Substitutions in a nanobody designed against Protein ninG

The target is Protein ninG from Pourcelvirus, possibly a single domain of it: MTTHCTCAVYRGLACTKCFGLYHNREAITAWAINWRTWNLKKKQQEKAGDSTSAAICRNHAADAFRTIKRLGNFQSDDAVLQFLKTEGYTDE

The starting nanobody, numbered sequentially along its chain, is: EVQLVESGGGLVQPGGSLRLSCTTSTSISSFLLVGWYRQAPGKQRELVASIARRGFTFYADSMKGRFTISRDNARNTVFLEMNNLTTEDTAVYYCNAYRRTSGGRLGQYWGQGTQVTVSS

The two are predicted to dock like this:
Amino acid sequence: MTTHCTCAVYRGLACTKCFGLYHNREAITAWAINWRTWNLKKKQQEKAGDSTSAAICRNHAADAFRTIKRLGNFQSDDAVLQFLKTEGYTDE
Amino acid sequence: EVQLVESGGGLVQPGGSLRLSCTTSTSISSFLLVGWYRQAPGKQRELVASIARRGFTFYADSMKGRFTISRDNARNTVFLEMNNLTTEDTAVYYCNAYRRTSGGRLGQYWGQGTQVTVSS
């Protein structure tokens, strides 16, 4: 689902909005899968009533989220969440 | 049907090395990420390393510097080279891959696993 940047610049040309996502796409993919994995584990631990293990999973997911934001040069948490939703990382 | 077949496991002494292989039944380039997880007795399955289509590698912190993941597109194979092994590395090692399915959903696939035993 990688699409062209909505800015006028694409294909490795300078676009500050899309620069990180374009150049770091494979790293972002790996971290997004990691983020999804930790969130699924968190939900499993919450369902089991193990709040300590769930908190550990949440912290790992938060670290992955921050890493995605930095690598993609996302301007806000909502932008990261929209990216994760659009690319299908929030599906169970 | 996607199939992932692991090989290369076995018994090795501490300090030793092993190379695991995971061969895919479809083009390895169809996967966003291919990698290795492991599960020791009584523990949950944990990530070891992953490699993306164009070569980005991801390692769990505990494996840094001892394990190397690589890929050979022509053979549809991903390798995990494990060096300086300890008894803590004893586990079943599973190949794992992610690919987009219809509708853009993320599909996940597992191999059957290969046993690695590190013992004197």

Every structure and outcome here is a computed prediction, and none has been confirmed by experiment.

1. Problem: The binder's CDR2 takes A to N at position 52 and F to M at position 56. A52 rests against target E26, while F56 covers target E26, A27 and A30 and has a backbone hydrogen bond to E26. True or false: compared with the starting design, predicted binding changes very little. Solution: False; it deteriorates sharply, and the starting design remains the incumbent, the best so far. The variant has no reliable pose. Crowding at 52 or loss of the ring at 56 could be responsible.

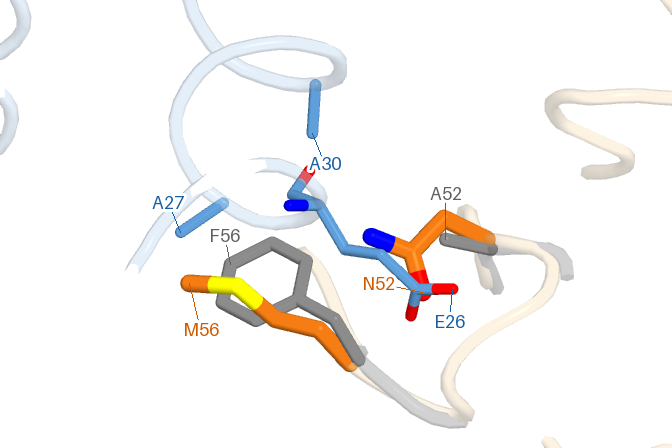
A to N at position 52 and F to M at position 56 are overlaid on the earlier pose, with old side chains gray, new ones orange, and target E26, A27 and A30 blue. Each close-up shows one of several predicted models, with close polar atoms joined by dashes; some don't hold up in repeat predictions, and the text doesn't count them.

2. Problem: CDR3 takes Y to L at position 98 and L to D at position 106. Y98 lies against target I33, and L106 against target Y89. True or false: the pair weakens predicted binding. Solution: True, it becomes much weaker. No dependable pose emerges. One substitution removes a ring and the other puts a charge at a hydrophobic contact, so either might be costly.

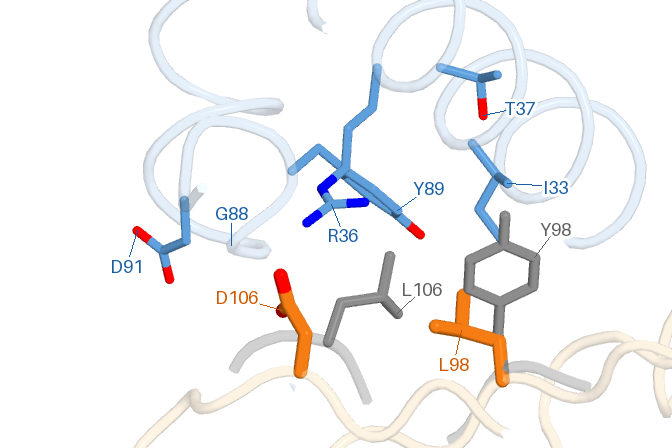
Y to L at position 98 and L to D at position 106 are overlaid on the earlier pose near target I33 and Y89.

3. Problem: CDR2 takes R to D at position 54 and F to W at position 58. R54 meets target E26 through packing, a salt bridge and a backbone hydrogen bond; F58 touches target A30, W31 and N34. Does this variant outperform the incumbent in predicted binding? Solution: No, it underperforms. Its placement is uncertain, but aspartate may repel target E26, and tryptophan may be too bulky beside the helix.

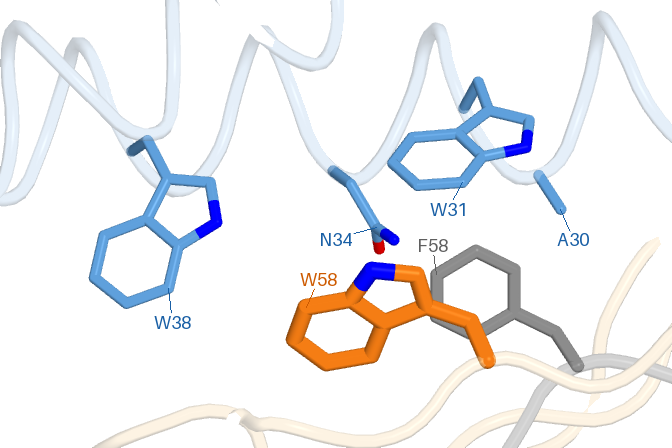
F to W at position 58 is shown with target A30, W31, N34 and W38.

4. Problem: The only substitution is Y to I at position 98, where the CDR3 tyrosine contacts target I33. True or false: modelled binding stays close to the incumbent's. Solution: False; it deteriorates greatly. There is no trustworthy pose to inspect, but this lone change suggests that hydrophobicity is not enough here. A branched aliphatic side chain may be a poor replacement for a flat ring with a polar group.

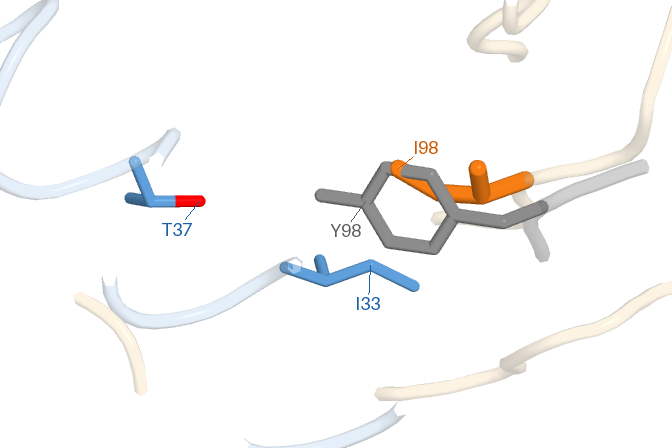
Y to I at position 98 is shown with target I33 and T37.

5. Problem: CDR3 takes R to Y at position 105, whose arginine forms a salt bridge with target D91. True or false: this makes the nanobody a weaker predicted binder. Solution: True, far weaker. The complex cannot be modelled with confidence. Losing the positive charge or adding a bulky ring to the loop might explain the drop.

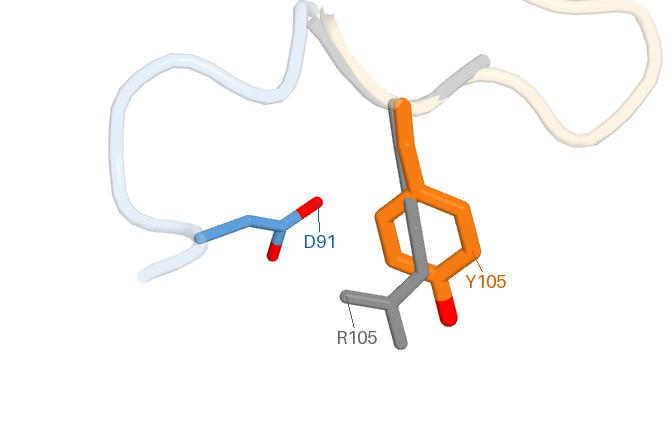
R to Y at position 105 is overlaid on the earlier pose near target D91.

6. Problem: This variant combines L to P at position 33 in CDR1 with R to N at position 100 in CDR3. L33 touches target A30 and I33. R100 lies against target E87, pairing with its charge and hydrogen bonding to its backbone. Is the variant predicted to bind better than the incumbent? Solution: No, it falls far short. Its pose is unresolved. Proline may distort CDR1, while asparagine lacks arginine's reach and charge.

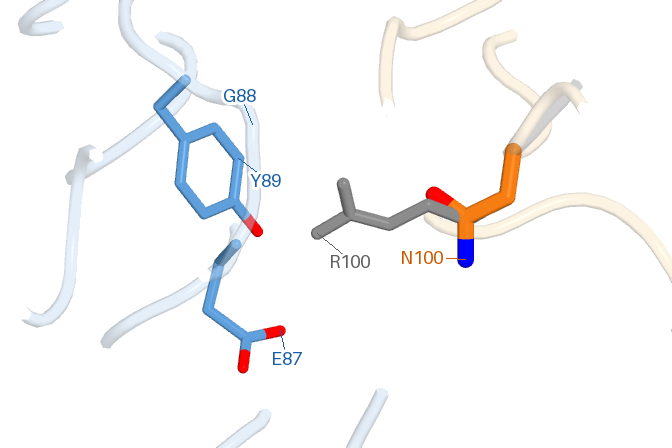
R to N at position 100 is overlaid on the earlier pose near target E87, G88 and Y89.

7. Problem: The substitutions are F to Y at position 56 in CDR2 and G to V at position 107 in CDR3. F56 covers target E26, A27 and A30, whereas G107 has no consistent contact. True or false: predicted binding changes very little. Solution: False; it improves greatly, and both substitutions enter the incumbent. Y56 keeps the same packing and the backbone hydrogen bond to target E26, and V107 gains no stable contact, so the contacts do not explain the gain. Tyrosine may suit a partly exposed site, or valine may stiffen CDR3.

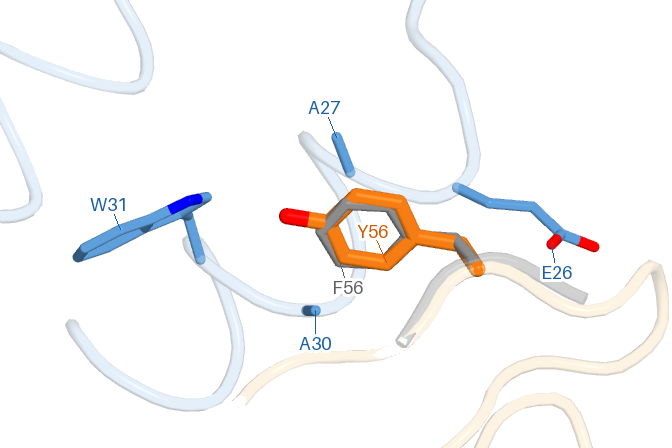
F to Y at position 56 is shown with target E26, A27, A30 and W31.

8. Problem: The binder takes F to V at position 58 and R to K at position 105. F58 touches target A30, W31 and N34, and R105 pairs with target D91. True or false: modelled binding weakens. Solution: False; it barely shifts, and the incumbent stays. V58 keeps target A30 and W31 but leaves N34, and K105 has no lasting partner. Binder Y56 loses its backbone hydrogen bond to target E26 but gains packing and a hydrogen bond with target W31, perhaps because valine leaves it room. The D91 salt bridge thus seems dispensable here, so its loss alone may not explain variant 5.

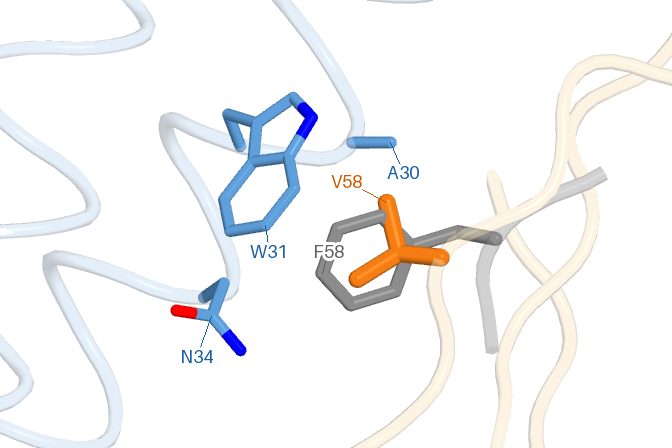
F to V at position 58 is shown with target A30, W31 and N34.

9. Problem: The binder takes Y to T at position 56 and L to F at position 106. Y56 spans target E26, A27 and A30, with a backbone hydrogen bond to E26, and L106 meets target Y89. Does this variant outperform the incumbent in computed binding? Solution: No, it underperforms by a wide margin. No reliable pose is found. Threonine probably cannot cover the surface that the ring does, though the larger residue at 106 may also interfere.

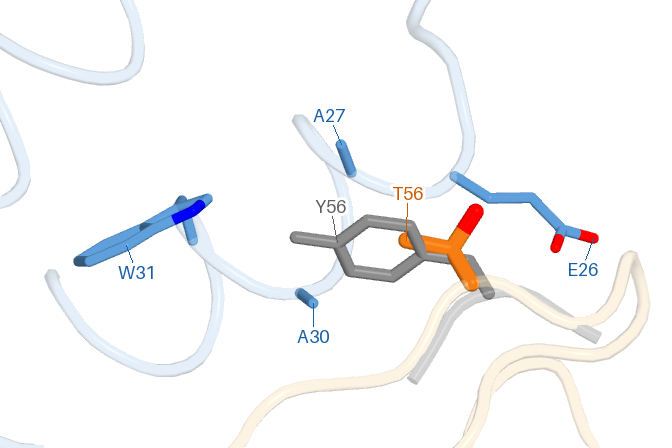
Y to T at position 56 is overlaid on the earlier pose near target E26, A27, A30 and W31.

10. Problem: The substitutions are F to I at position 58 and Y to H at position 98. F58 contacts target A30, W31 and N34, and Y98 contacts target I33. True or false: predicted binding is nearly unchanged. Solution: False; it improves, and both are carried forward. I58 holds target A30 and W31, and H98 holds target I33. Binder Y56 gains packing and a hydrogen bond with target W31, and binder L32 reaches target I33, although R100 loses its salt bridge to target E87. As in variant 8, a smaller residue at 58 may make room for Y56. Histidine keeps a flat, polar ring that leucine and isoleucine lacked at 98, but neither substitution can be credited alone.

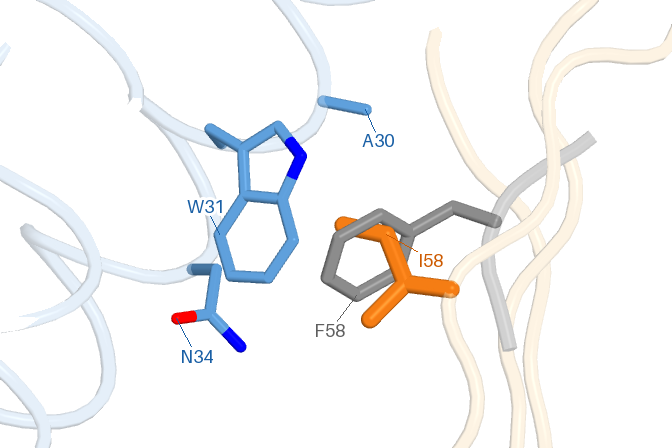
F to I at position 58 is shown with target A30, W31 and N34.

11. Problem: CDR2 takes G to L at position 55 and Y to S at position 56. Both old residues have backbone hydrogen bonds to target E26. Y56 also covers target E26, A27, A30 and W31 and hydrogen bonds to W31. True or false: the nanobody is predicted to bind more weakly. Solution: True, much more weakly. L55 has no persistent contact and S56 touches only target A27. A new salt bridge from binder R53 to target E26 and packing of I58 against target N34 do not compensate. The loop probably depends on the ring's coverage, glycine's flexibility, or both.

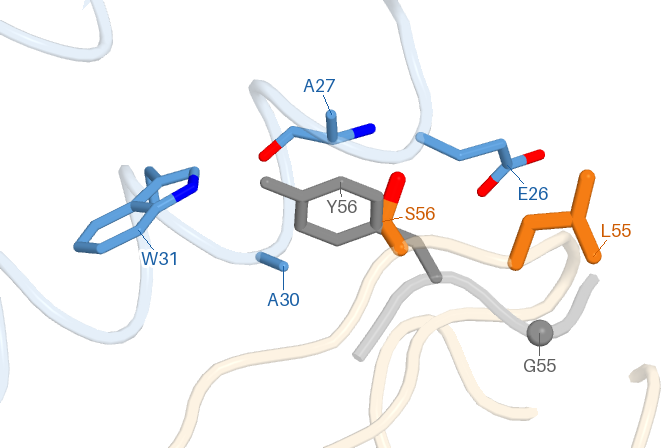
G to L at position 55 and Y to S at position 56 are shown with target E26, A27, A30 and W31.

12. Problem: The binder takes I to L at position 58 and L to P at position 106. In the incumbent, I58 touches target A30 and W31, and L106 touches target I33 and Y89. Does the variant come out ahead in predicted binding? Solution: No, it underperforms. L58 keeps the same partners, while P106 meets target G88 and Y89 and leaves I33. Binder R100 regains its salt bridge, but L32 loses target I33, and G55 and Y56 lose their backbone hydrogen bonds to target E26. Such scattered changes suggest that one or both substitutions shift how the binder sits.

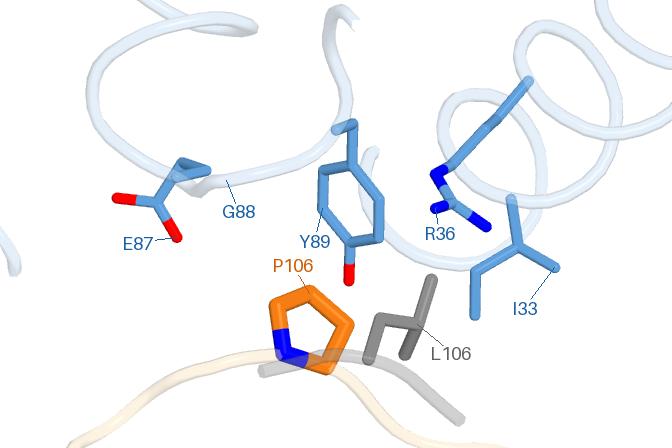
L to P at position 106 is shown with target I33, G88 and Y89.

13. Problem: The substitutions are L to D at position 33 and L to M at position 106. Binder L33 rests on target A30 and I33, and L106 on target I33 and Y89. True or false: computed binding changes very little. Solution: False; it deteriorates sharply. D33 only grazes target I33, while M106 contacts target R36 and Y89. A carboxylate facing a nonpolar patch is a likely penalty, though methionine's departure from target I33 may contribute.

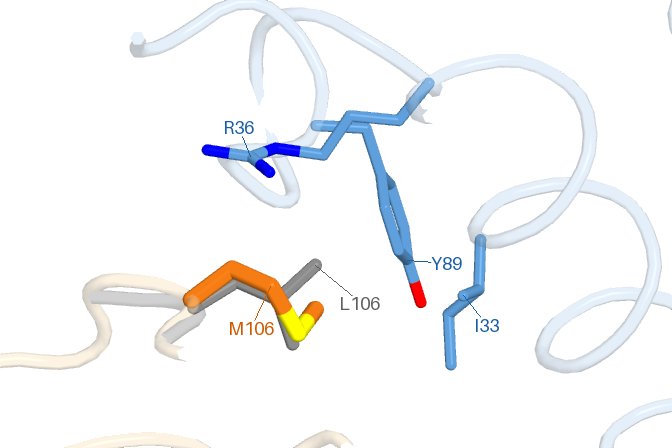
L to M at position 106 is shown with target I33, R36 and Y89.

14. Problem: CDR3 takes T to D at position 101, where threonine has no regular contact with the target. True or false: this weakens predicted binding. Solution: False; it barely shifts, and the incumbent keeps T101. D101 likewise finds no stable partner, so the charge is probably tolerated because it lies outside the contact surface.

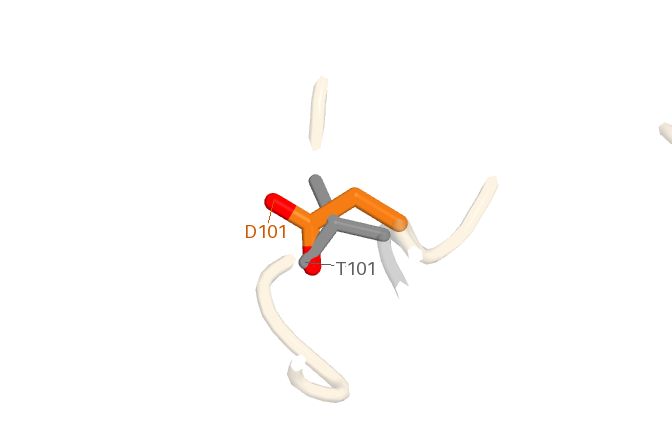
T to D at position 101 is shown, with no target residue near enough to draw.

15. Problem: CDR2 takes R to Y at position 54 and I to N at position 58. R54 now meets target E26 through packing and a backbone hydrogen bond, and I58 touches target A30 and W31. Does this variant outperform the incumbent in modelled binding? Solution: No, it underperforms. Y54 preserves both interactions, but N58 touches only target W31. Binder L32 and L106 leave target I33, and Y56 stops packing against target W31, although R100 recovers its salt bridge. A polar residue at 58 may loosen the hydrophobic interface, but an effect from 54 cannot be excluded.

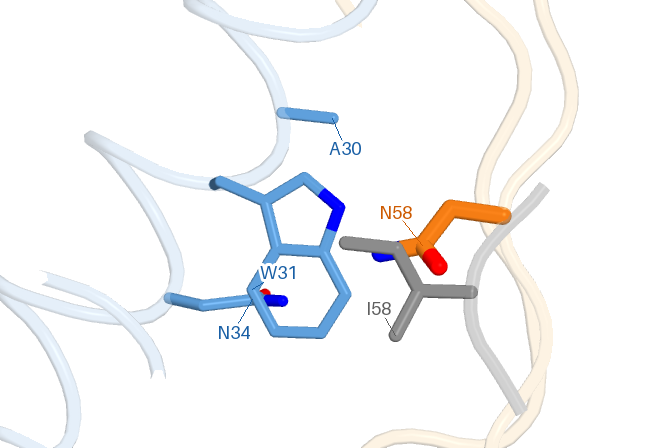
I to N at position 58 is shown with target A30, W31 and N34.

16. Problem: CDR2 takes R to Y at position 53, where arginine only brushes target E26. True or false: predicted binding stays about level with the incumbent's. Solution: False; it improves, and Y53 joins the incumbent. The tyrosine lies against target E26 and T29. Since it is the only substitution, the gain belongs to it, probably because a rigid ring covers this part of the helix better than a flexible arginine does.

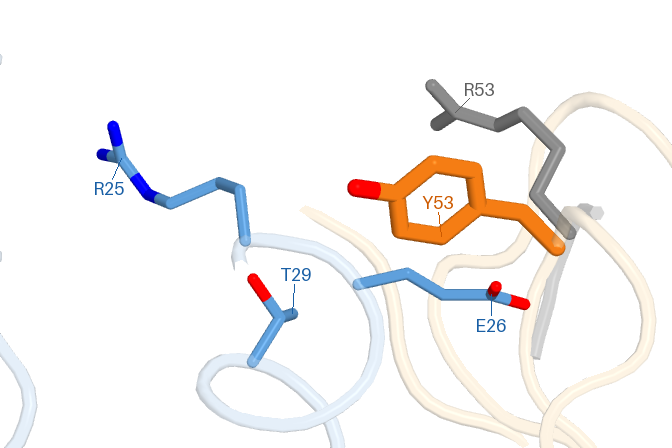
R to Y at position 53 is shown with target R25, E26 and T29.

17. Problem: The binder takes L to E at position 33 and Y to N at position 53. L33 contacts target A30 and I33, and Y53 contacts target E26 and T29. True or false: predicted binding becomes weaker. Solution: True, far weaker. The pose is too uncertain to give contacts. As in variant 13, an acid replaces a leucine that faces nonpolar residues, and losing the ring at 53 may add to the cost.

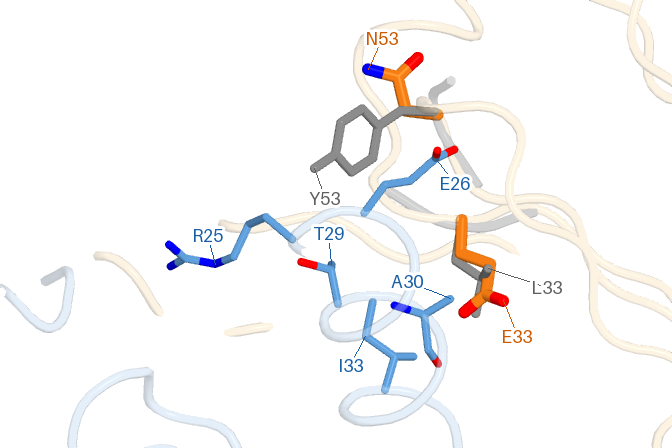
L to E at position 33 and Y to N at position 53 are overlaid on the earlier pose near target E26, T29, A30 and I33.

18. Problem: The substitutions are L to W at position 32 in CDR1 and I to T at position 58 in CDR2. L32 touches target T29 and I33, and I58 touches target A30 and W31. Is this variant expected to bind better than the incumbent? Solution: No, it underperforms heavily. No convincing pose results. Tryptophan may crowd the helix, while threonine offers less nonpolar surface than isoleucine.

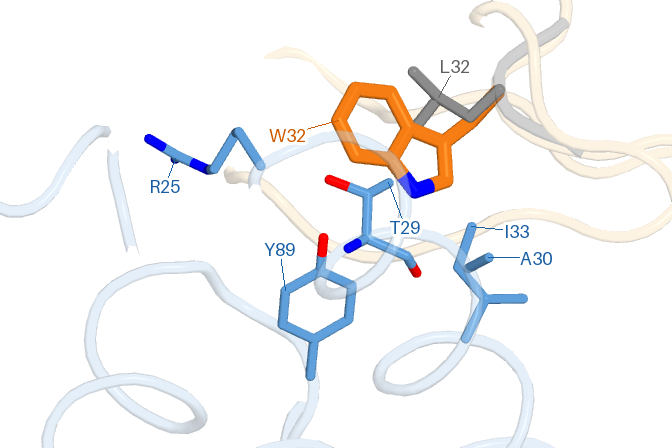
L to W at position 32 is overlaid on the earlier pose near target T29, A30 and I33.

The best design overall is variant 16, which is predicted to bind far better than the start and has a confidently modelled interface. It carries R to Y at position 53, F to Y at position 56, F to I at position 58, Y to H at position 98 and G to V at position 107.

Its sequence is: EVQLVESGGGLVQPGGSLRLSCTTSTSISSFLLVGWYRQAPGKQRELVASIAYRGYTIYADSMKGRFTISRDNARNTVFLEMNNLTTEDTAVYYCNAHRRTSGGRLVQYWGQGTQVTVSS

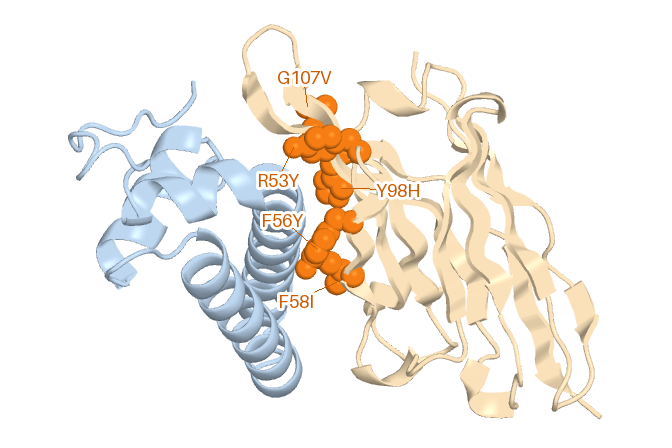
The whole final complex is shown with the target pale blue, the binder pale orange and the side chains that differ from the start as orange spheres.

The predictions favor a binder that covers the target helix from E26 to I33. In CDR2, that means tyrosine at 53 against target E26 and T29, tyrosine at 56 across target E26, A27, A30 and W31, and a medium-sized hydrophobic residue such as isoleucine at 58. The favored loop keeps A52 and G55 small, with backbone hydrogen bonds from positions 54 to 56 to target E26. Around target I33, the predictions favor binder leucines at 32, 33 and 106 and a flat, polar ring at 98. At the edges, binder R100 hydrogen bonds to target Y89 and the backbone of E87, L106 also rests on Y89, and framework Q44 and R45 meet target K41, with Q44 reaching Q45 as well.

The clearest things to avoid are isoleucine at 98 and tyrosine at 105, each of which sharply lowers predicted binding alone. With less certainty, because the substitutions come in pairs, the predictions also disfavor acids at 33, 54 or 106, proline at 33 or 106, loss of the ring at 56, small polar residues at 58, and added bulk at 32, 52 or 55.